# Shaping a minibinder for a GrpB family protein

The target is a GrpB family protein from Acidiphilium, or possibly one domain of it. Its binding site spans helices, strands and loops, mixing nonpolar patches with charged side chains. All structures and binding effects described here are computed, not measured.

Target sequence: MDHVEMAEYDPAWPGMFETEARLLKRVLPPGFIVRMEHIGSTAVPGIAAKPVIDILAGVRDVEEARTIASPLLAPNGYTIWTGNPFTDRIMFIKGLPPAAVRRTHHLHMALLDGAMWDTLVFRDLLRADAAERVAYETLKRDLAIRFRDDRNGYTAAKSEHIQAAMQRARINVSR

Starting binder, with three helices and 79 residues: EEEEEEEAEALLDIYEIIMFELLDDFDSEDLMNLLGEAFRRLLRRVRRARRRGEATRQVIEELMREFIREFLRRAAERQ

Predicted structure:
């Protein structure tokens, strides 16, 4: 059953990111990752989230990264996600079932000038604006309860909320 | 024209964030792949609308809603 399950914010999440960041620097060639950021809801202190650590890593060339990183990451539990629709990034999943109990990390390797860095805008909005952070968490909790068996309603409402929040952030930034 | 193209690109960038936020909601690789396939179709439809000069905000928003409906329909067929 594919229910939406959230965990209360765990103050260990930033440390889990840092631990994995050190692993990645140890496993991958020096200078391979140009920039590394903790992204997603686990990067926002105080917000409930599915406990998957999302890592955004800037690389210079995605196809070269695919070729170099895949064999180095595989012994460390990472599987490349082949269903990825984007050409400016690749994604590895650590802990992908059924081979593991559950996902623990998503590693996104993206071009430094690619659109995926816009996930920082939403992260930073939630980090800086308590009202937006509370609104998003309240929405996710309410939707998880009210739409437990209605994934369509959950997904649509979440998408509309994120769209509106991002539009507000762009307006407020220009003011 | 250029202003509409910039607005359509901004909406697509927001939906890439939405796609990113949705990936954590699904534990199965099959469901993640269906989500990716649906998003790839969205991108093709947007490119087609742009070539036709029809990539208004309203059209892009409707294509984005169709992306969600198509994914959910296909996920239900796998159940």
């Amino acid at each position: 059953m594919d229910h939406v399950e959230m965990a209360e914010y765990d103050p260990a999440w930033p440390g889990m990111f840092e631990t994995e960041a050190r692993l990645l620097k140890r496993v991958l060639p020096p200078g391979f990752i140009v920039r590394m950021e903790h992204i997603g809801s686990t990067a926002v202190p105080g917000i409930a989230a599915k406990p998957v650590i999302d890592i955004l890593a800037g690389v210079r060339d995605v196809e070269e990264a695919r070729t170099i990183a895949s064999p180095l990451l595989a012994p460390n539990g990472y599987t490349i996600w082949t269903g990825n629709p984007f050409t400016d990034r690749i994604m590895f999943i650590k802990g992908l079932p059924p081979a593991a109990v559950r996902r623990t990390h998503h590693l996104h390797m993206a071009l430094l000038d690619g659109a995926m860095w816009d996930t920082l805008v939403f992260r930073d909005l939630l980090r800086a604006d308590a009202a937006e952070r509370v609104a998003y968490e309240t929405l996710k909790r309410d939707l998880a309860i009210r739409f437990r068996d209605d994934r369509n309603g959950y997904t649509a409402a979440k998408s509309e909320h994120i769209q509106a929040a991002m539009q507000r952030a762009r307006i407020n930034v220009s003011r | 024209e250029e202003e509409e193209e910039e607005e359509a690109e901004a909406l697509l960038d927001i939906y890439e964030i939405i796609m990113f936020e949705l990936l954590d909601d699904f534990d199965s690789e099959d469901l993640m792949n269906l989500l990716g396939e649906a998003f790839r179709r969205l991108l093709r439809r947007v490119r087609r609308a742009r070539r036709r000069g029809e990539a208004t905000r309203q059209v892009i928003e409707e294509l984005m809603r169709e992306f969600i409906r198509e994914f959910l329909r296909r996920a239900a067929e796998r159940q």

Residues numbered above 79 are always the target's. Lower numbers are the binder's unless marked otherwise.

## Helix 1 and the adjoining loop

Problem: Asp24 hydrogen-bonds to target Lys50, Arg103 and His106 but lies near target Asp54. Loop residue Asp27, near target Asp2, forms salt bridges with target Lys50 and Arg103. Does the D24K/D27V mutant improve binding?

Solution: No, a regression is predicted. Lys24 pairs with target Asp54, and Val27 touches target Asp2. The lost polar bonds probably outweigh the relief from charge repulsion.

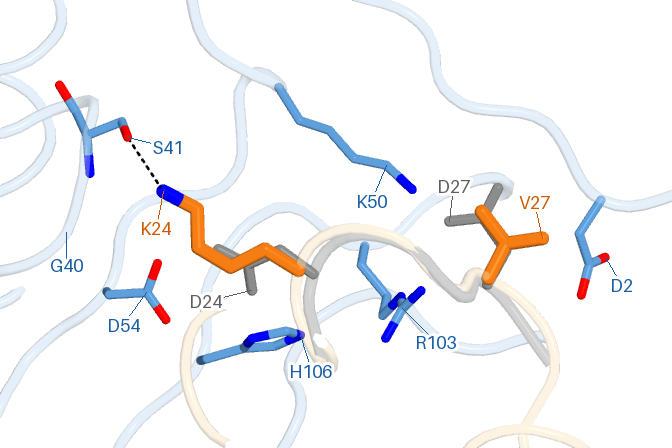
D24K/D27V, with old side chains gray, new ones orange, and target residues, including Lys50, Asp54 and Arg103, blue. Only one of the repeated predictions is pictured each time, with dashes for its possible hydrogen bonds; some don't hold up in repeat predictions, and the text doesn't count them.

Problem: Ile18 rests against Ser159, Ile162 and Gln163, while Phe26 touches Arg151 and makes a backbone hydrogen bond with Arg103. Is binding up, down or flat after I18S/F26D?

Solution: Far down, by prediction. Asp26 gains a salt bridge with Arg151 but loses the backbone bond, and Ser18 scarcely reaches its neighbors. Lost nonpolar packing may be responsible, though neither mutation is tested alone.

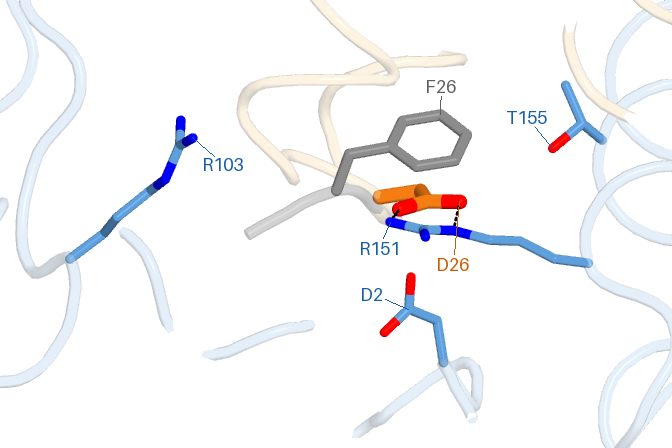
F26D with target Arg103 and Arg151.

Problem: Ile17 contacts Asp118, Thr119, Phe122 and Met166. Is the I17L mutant a weaker or stronger partner?

Solution: Apparently neither, as modelled. Leu17 trades Asp118 for Ile162, suggesting that this patch accepts either aliphatic shape. The starting design stays.

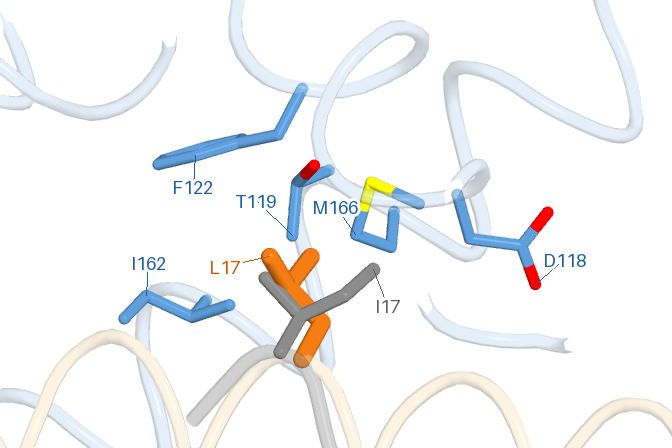
I17L with target Phe122, Ile162 and Met166.

Problem: Glu16 touches Phe86 and forms a salt bridge with Arg89, while Phe26 meets Arg103 and Arg151. If E16Q/F26A were the only difference from the best design so far, would binding remain the same?

Solution: No, it is predicted to increase, and both mutations are kept. Gln16 hydrogen-bonds to Arg89 and the Ala115 backbone. Ala26 retains the backbone bond with Arg103, while Asp27 switches its salt bridge from Arg103 to Arg151. The amide's ability to donate hydrogen bonds may help, as may freeing Arg151.

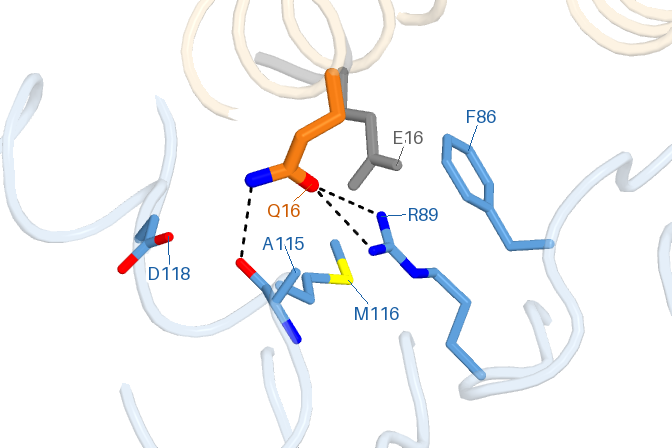
E16Q with target Phe86, Arg89 and Ala115.

## Contacts across the three helices

Problem: Ile14 touches Gln163, Met166 and Gln167. Gly36 in helix 2 grazes Trp81, Gly83 and Pro85, and Leu72 in helix 3 meets Asn152. Does I14V/G36A/L72Y improve binding?

Solution: No, the computed result is a regression. Ala36 settles against Trp81 and Pro85, and Tyr72 adds Arg151, but Val14 loses Gln167. Ile18 and Met19 also shed contacts, so helix 1 may sit less snugly.

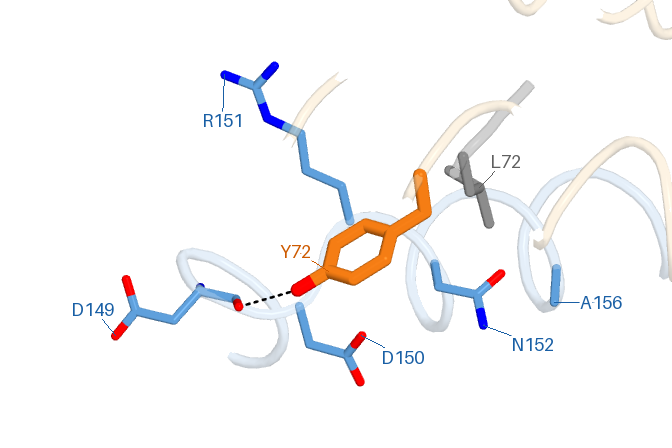
L72Y with target Arg151 and Asn152.

Problem: Leu22 in helix 1 leans on Thr155. Up, down or flat: where does binding go after L22V?

Solution: Down, in the prediction. Val22 still touches Thr155, but Gln16 loses Phe86 and Met19 loses Pro85. Valine, shorter and branched near the backbone, may shift the helix.

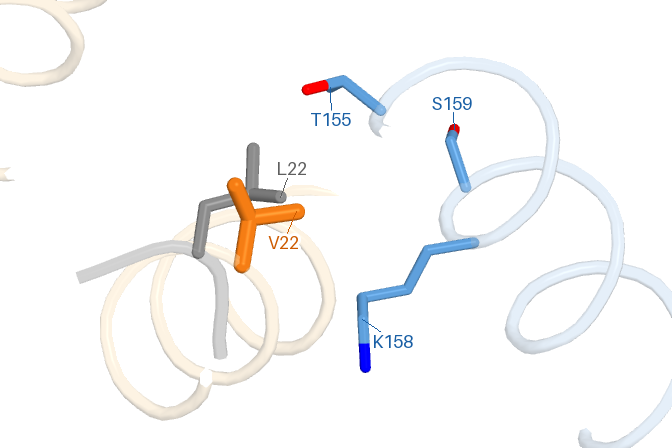
L22V with target Thr155, Lys158 and Ser159.

Problem: Asp13 in helix 1 lies close to Asp118. Does D13I make a weaker or stronger partner?

Solution: Stronger, the model suggests, and the mutation is carried forward. Ile13 rests against Asp118, probably replacing repulsion between two acids with useful packing.

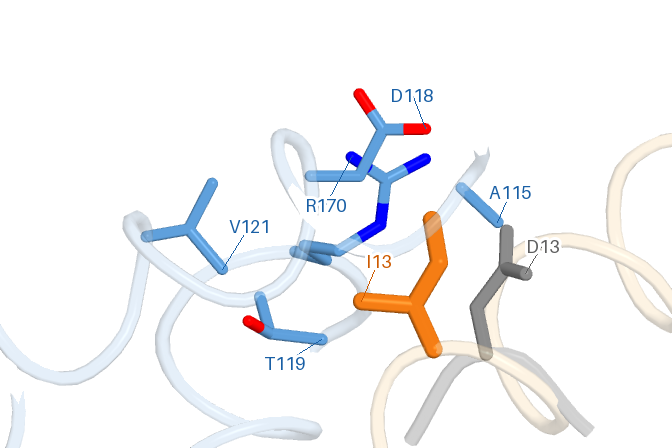
D13I with target Asp118 and Thr119.

Problem: Gly36 makes only glancing contact with Trp81, Gly83 and Pro85. With G36L as the only difference, would binding remain the same?

Solution: No, it is expected to decrease. Leu36 reaches Trp81, Asn84, Pro85 and Phe86, but Gln16, Ile17 and Met19 lose contacts. The added bulk may wedge helix 1 away from this target loop.

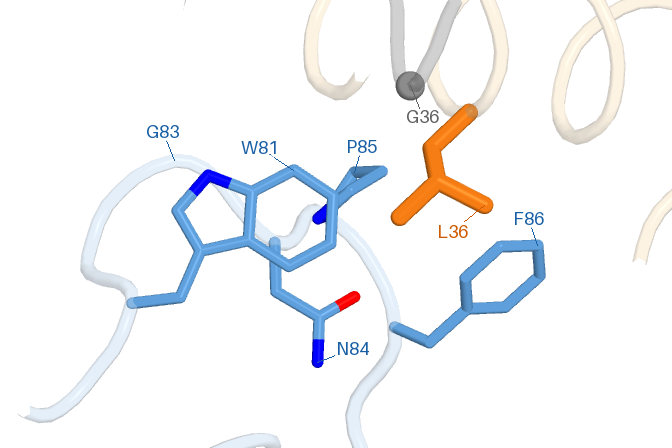
G36L with target Trp81, Pro85 and Phe86.

Problem: Leu22 meets Thr155, Phe39 in helix 2 covers Pro85 and Phe86, and Ala76 in helix 3 brushes Asn152. Is L22Y/F39I/A76K an improvement?

Solution: No, a large regression is predicted. Tyr22 touches Arg151 and hydrogen-bonds to Thr155, Ile39 keeps both partners, and Lys76 finds no lasting one. Gln16, Ile18 and Met19 lose packing, partly echoing L22V, so replacing Leu22 may contribute.

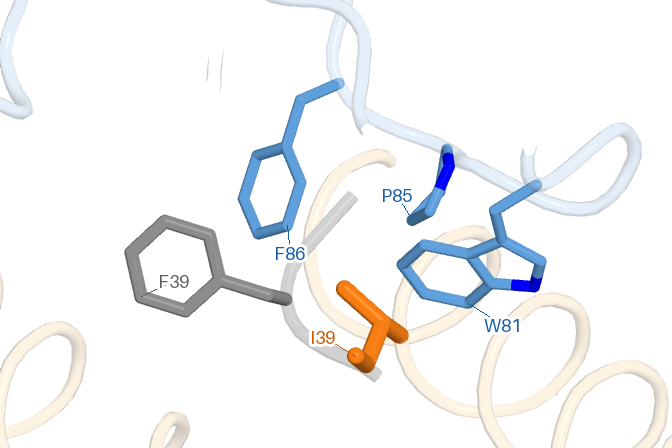
F39I with target Trp81, Pro85 and Phe86.

## The binding face of helix 1

Problem: Ile17 contacts Thr119, Phe122 and Met166. Asp25 pairs with Lys158 and makes backbone hydrogen bonds with target Lys50 and Arg151, as Ala26 does with Arg103. Is binding up, down or flat after I17F/D25E/A26F?

Solution: Sharply down, as computed. Both phenylalanines keep the existing partners, but Glu25 turns from Lys158 to pair with target Lys50, and Asp27 swaps Arg151 for Arg103. Rearranged salt bridges or crowding at position 17 could be the cause.

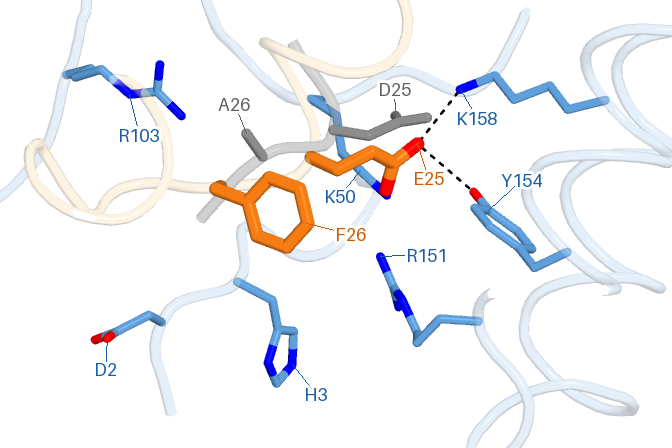
D25E/A26F with target Lys50, Arg103, Arg151 and Lys158.

Problem: Ile17 lies against Thr119, Phe122 and Met166; Phe20 against Phe86, Arg89, His108 and Met116; and Leu72 against Asn152 and Thr155. Is the I17V/F20L/L72M mutant a weaker or stronger partner?

Solution: Stronger, by prediction, and all three mutations are kept. Val17 holds the same partners, while Leu20 moves to target Ile39. Met72 adds Ala156 and a backbone hydrogen bond with Asn152. Smaller side chains may seat helix 1 more comfortably, or methionine's reach may help; their effects cannot be separated.

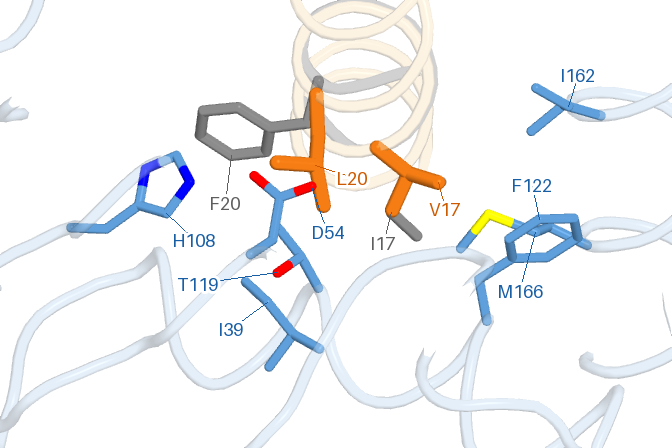
I17V/F20L with target Ile39, His108, Phe122 and Met166.

Problem: Met19 rests on Pro85 and Phe86. If M19F were the only change to the best design so far, would binding remain the same?

Solution: Yes, predicted binding is about the same, and Met19 stays. Phe19 also reaches Trp81, but the contacts do not explain why this brings no gain.

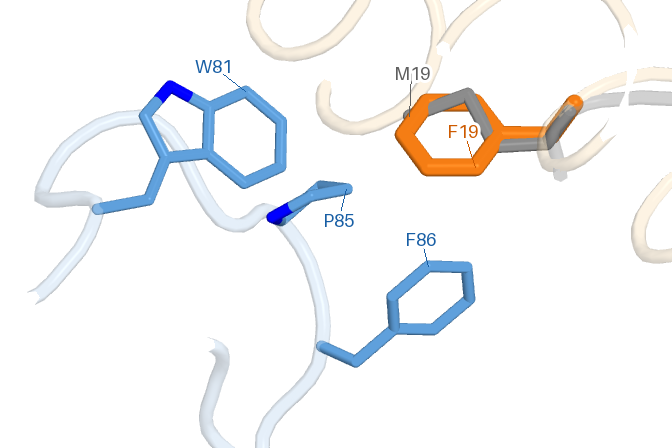
M19F with target Trp81, Pro85 and Phe86.

Problem: Ile13 touches Asp118, and Ile14 touches Gln163 and Met166. Does I13N/I14W improve binding?

Solution: No, the model indicates a regression. Asn13 still meets Asp118 and Trp14 adds Gln167, but Ala10 loses Arg170 and Tyr15 loses its hydrogen bond to Gln163. The large ring may displace neighbors, or polar asparagine may pack less well than isoleucine.

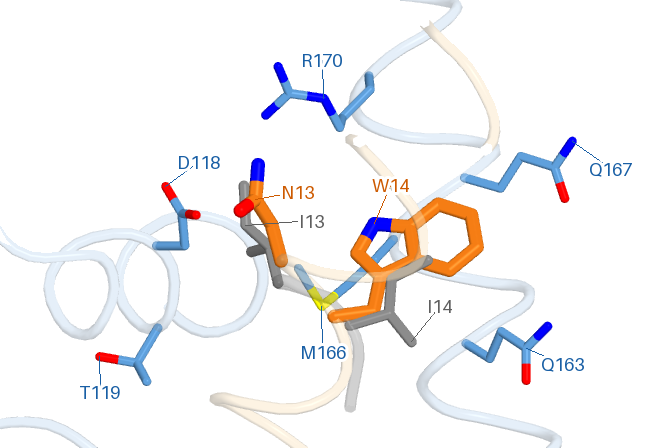
I13N/I14W with target Asp118, Gln163, Met166 and Gln167.

## Helix 3 and the surface around target Asn152

Problem: Leu22 touches Thr155, Leu43 in helix 2 touches Phe86, and Met72 lies along Asn152, Thr155 and Ala156. Is binding up, down or flat after L22D/L43I/M72I?

Solution: Far down, in the prediction. The binder cannot be placed reliably, so its new contacts are unknown. Putting a charge at the nonpolar position 22 is one possible cause.

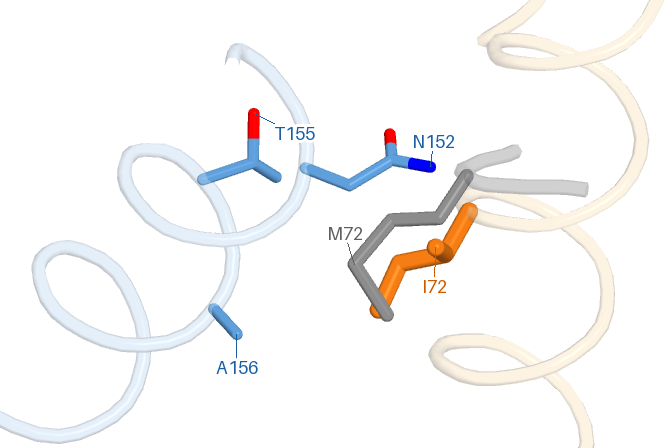
M72I, laid onto the earlier design's pose, with target Asn152, Thr155 and Ala156.

Problem: Ala76 only skims Asn152. Is the A76E mutant a weaker or stronger partner?

Solution: Apparently neither, as computed, and Ala76 stays. Glu76 also hardly reaches Asn152, probably leaving its charge exposed to solvent.

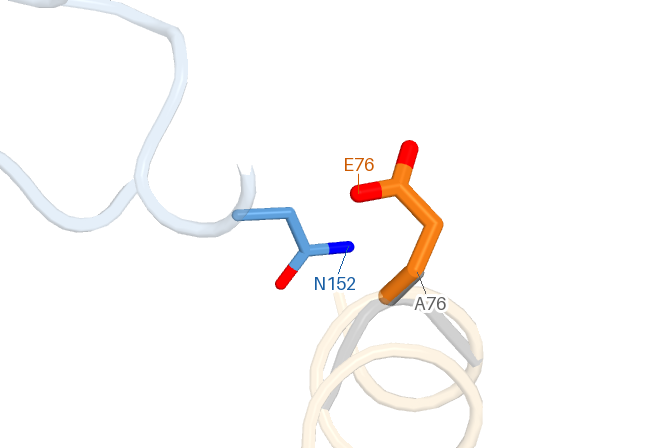
A76E with target Asn152.

Problem: Ala75 likewise just brushes Asn152. With A75Y as the only difference, would binding remain the same?

Solution: Yes, roughly, according to the model, and the mutation is not kept. Tyr75 hydrogen-bonds to target Asp2 and touches Arg151, but Gln79 loses its own bond to that aspartate and Met72 loses Thr155. Gains and losses may cancel.

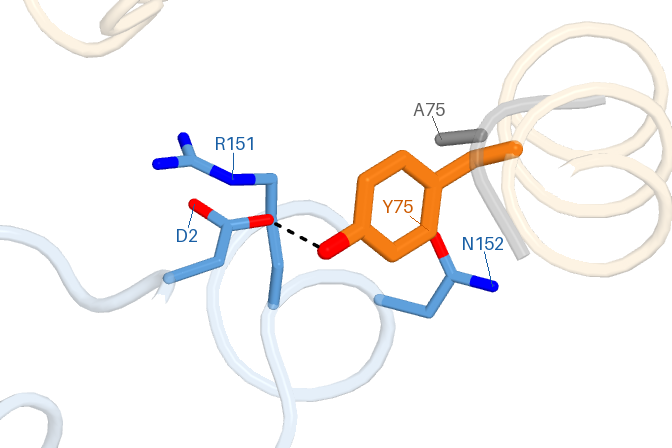
A75Y with target Asp2, Arg151 and Asn152.

## The whole interface

The best design overall carries D13I/E16Q/I17V/F20L/F26A/L72M and is predicted to bind far better than the starting one.

Final sequence: EEEEEEEAEALLIIYQVIMLELLDDADSEDLMNLLGEAFRRLLRRVRRARRRGEATRQVIEELMREFIREFMRRAAERQ

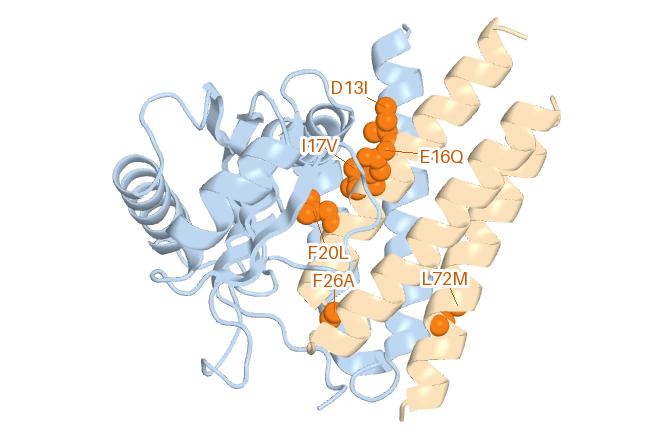
The final complex, with the target pale blue, the binder pale orange, and side chains that differ from the start as orange spheres.

The predictions favor an interface carried by an aliphatic face on helix 1: Ile13, Ile14, Val17, Ile18, Leu20 and Leu22. Single mutations support isoleucine over aspartate at 13 and leucine over valine at 22. Gln16 beside Arg89, smaller side chains at 17, 20 and 26, and Met72 along Asn152 are favored only in combinations.

The favored design also keeps polar anchors: Glu21 and Asp25 at Lys158, Asp24 at His106, and Asp27 at Arg151. Nonpolar Met19, Phe39 and Leu43 cover the target loop bearing Phe86.

The predictions argue against a bulky leucine at 36 and, less directly, against large rings at 14 and 17, serine at 18, tyrosine or aspartate at 22, and replacing the aspartates at 24, 25 and 27. They favor keeping helix 1 well seated over adding contacts at the rim.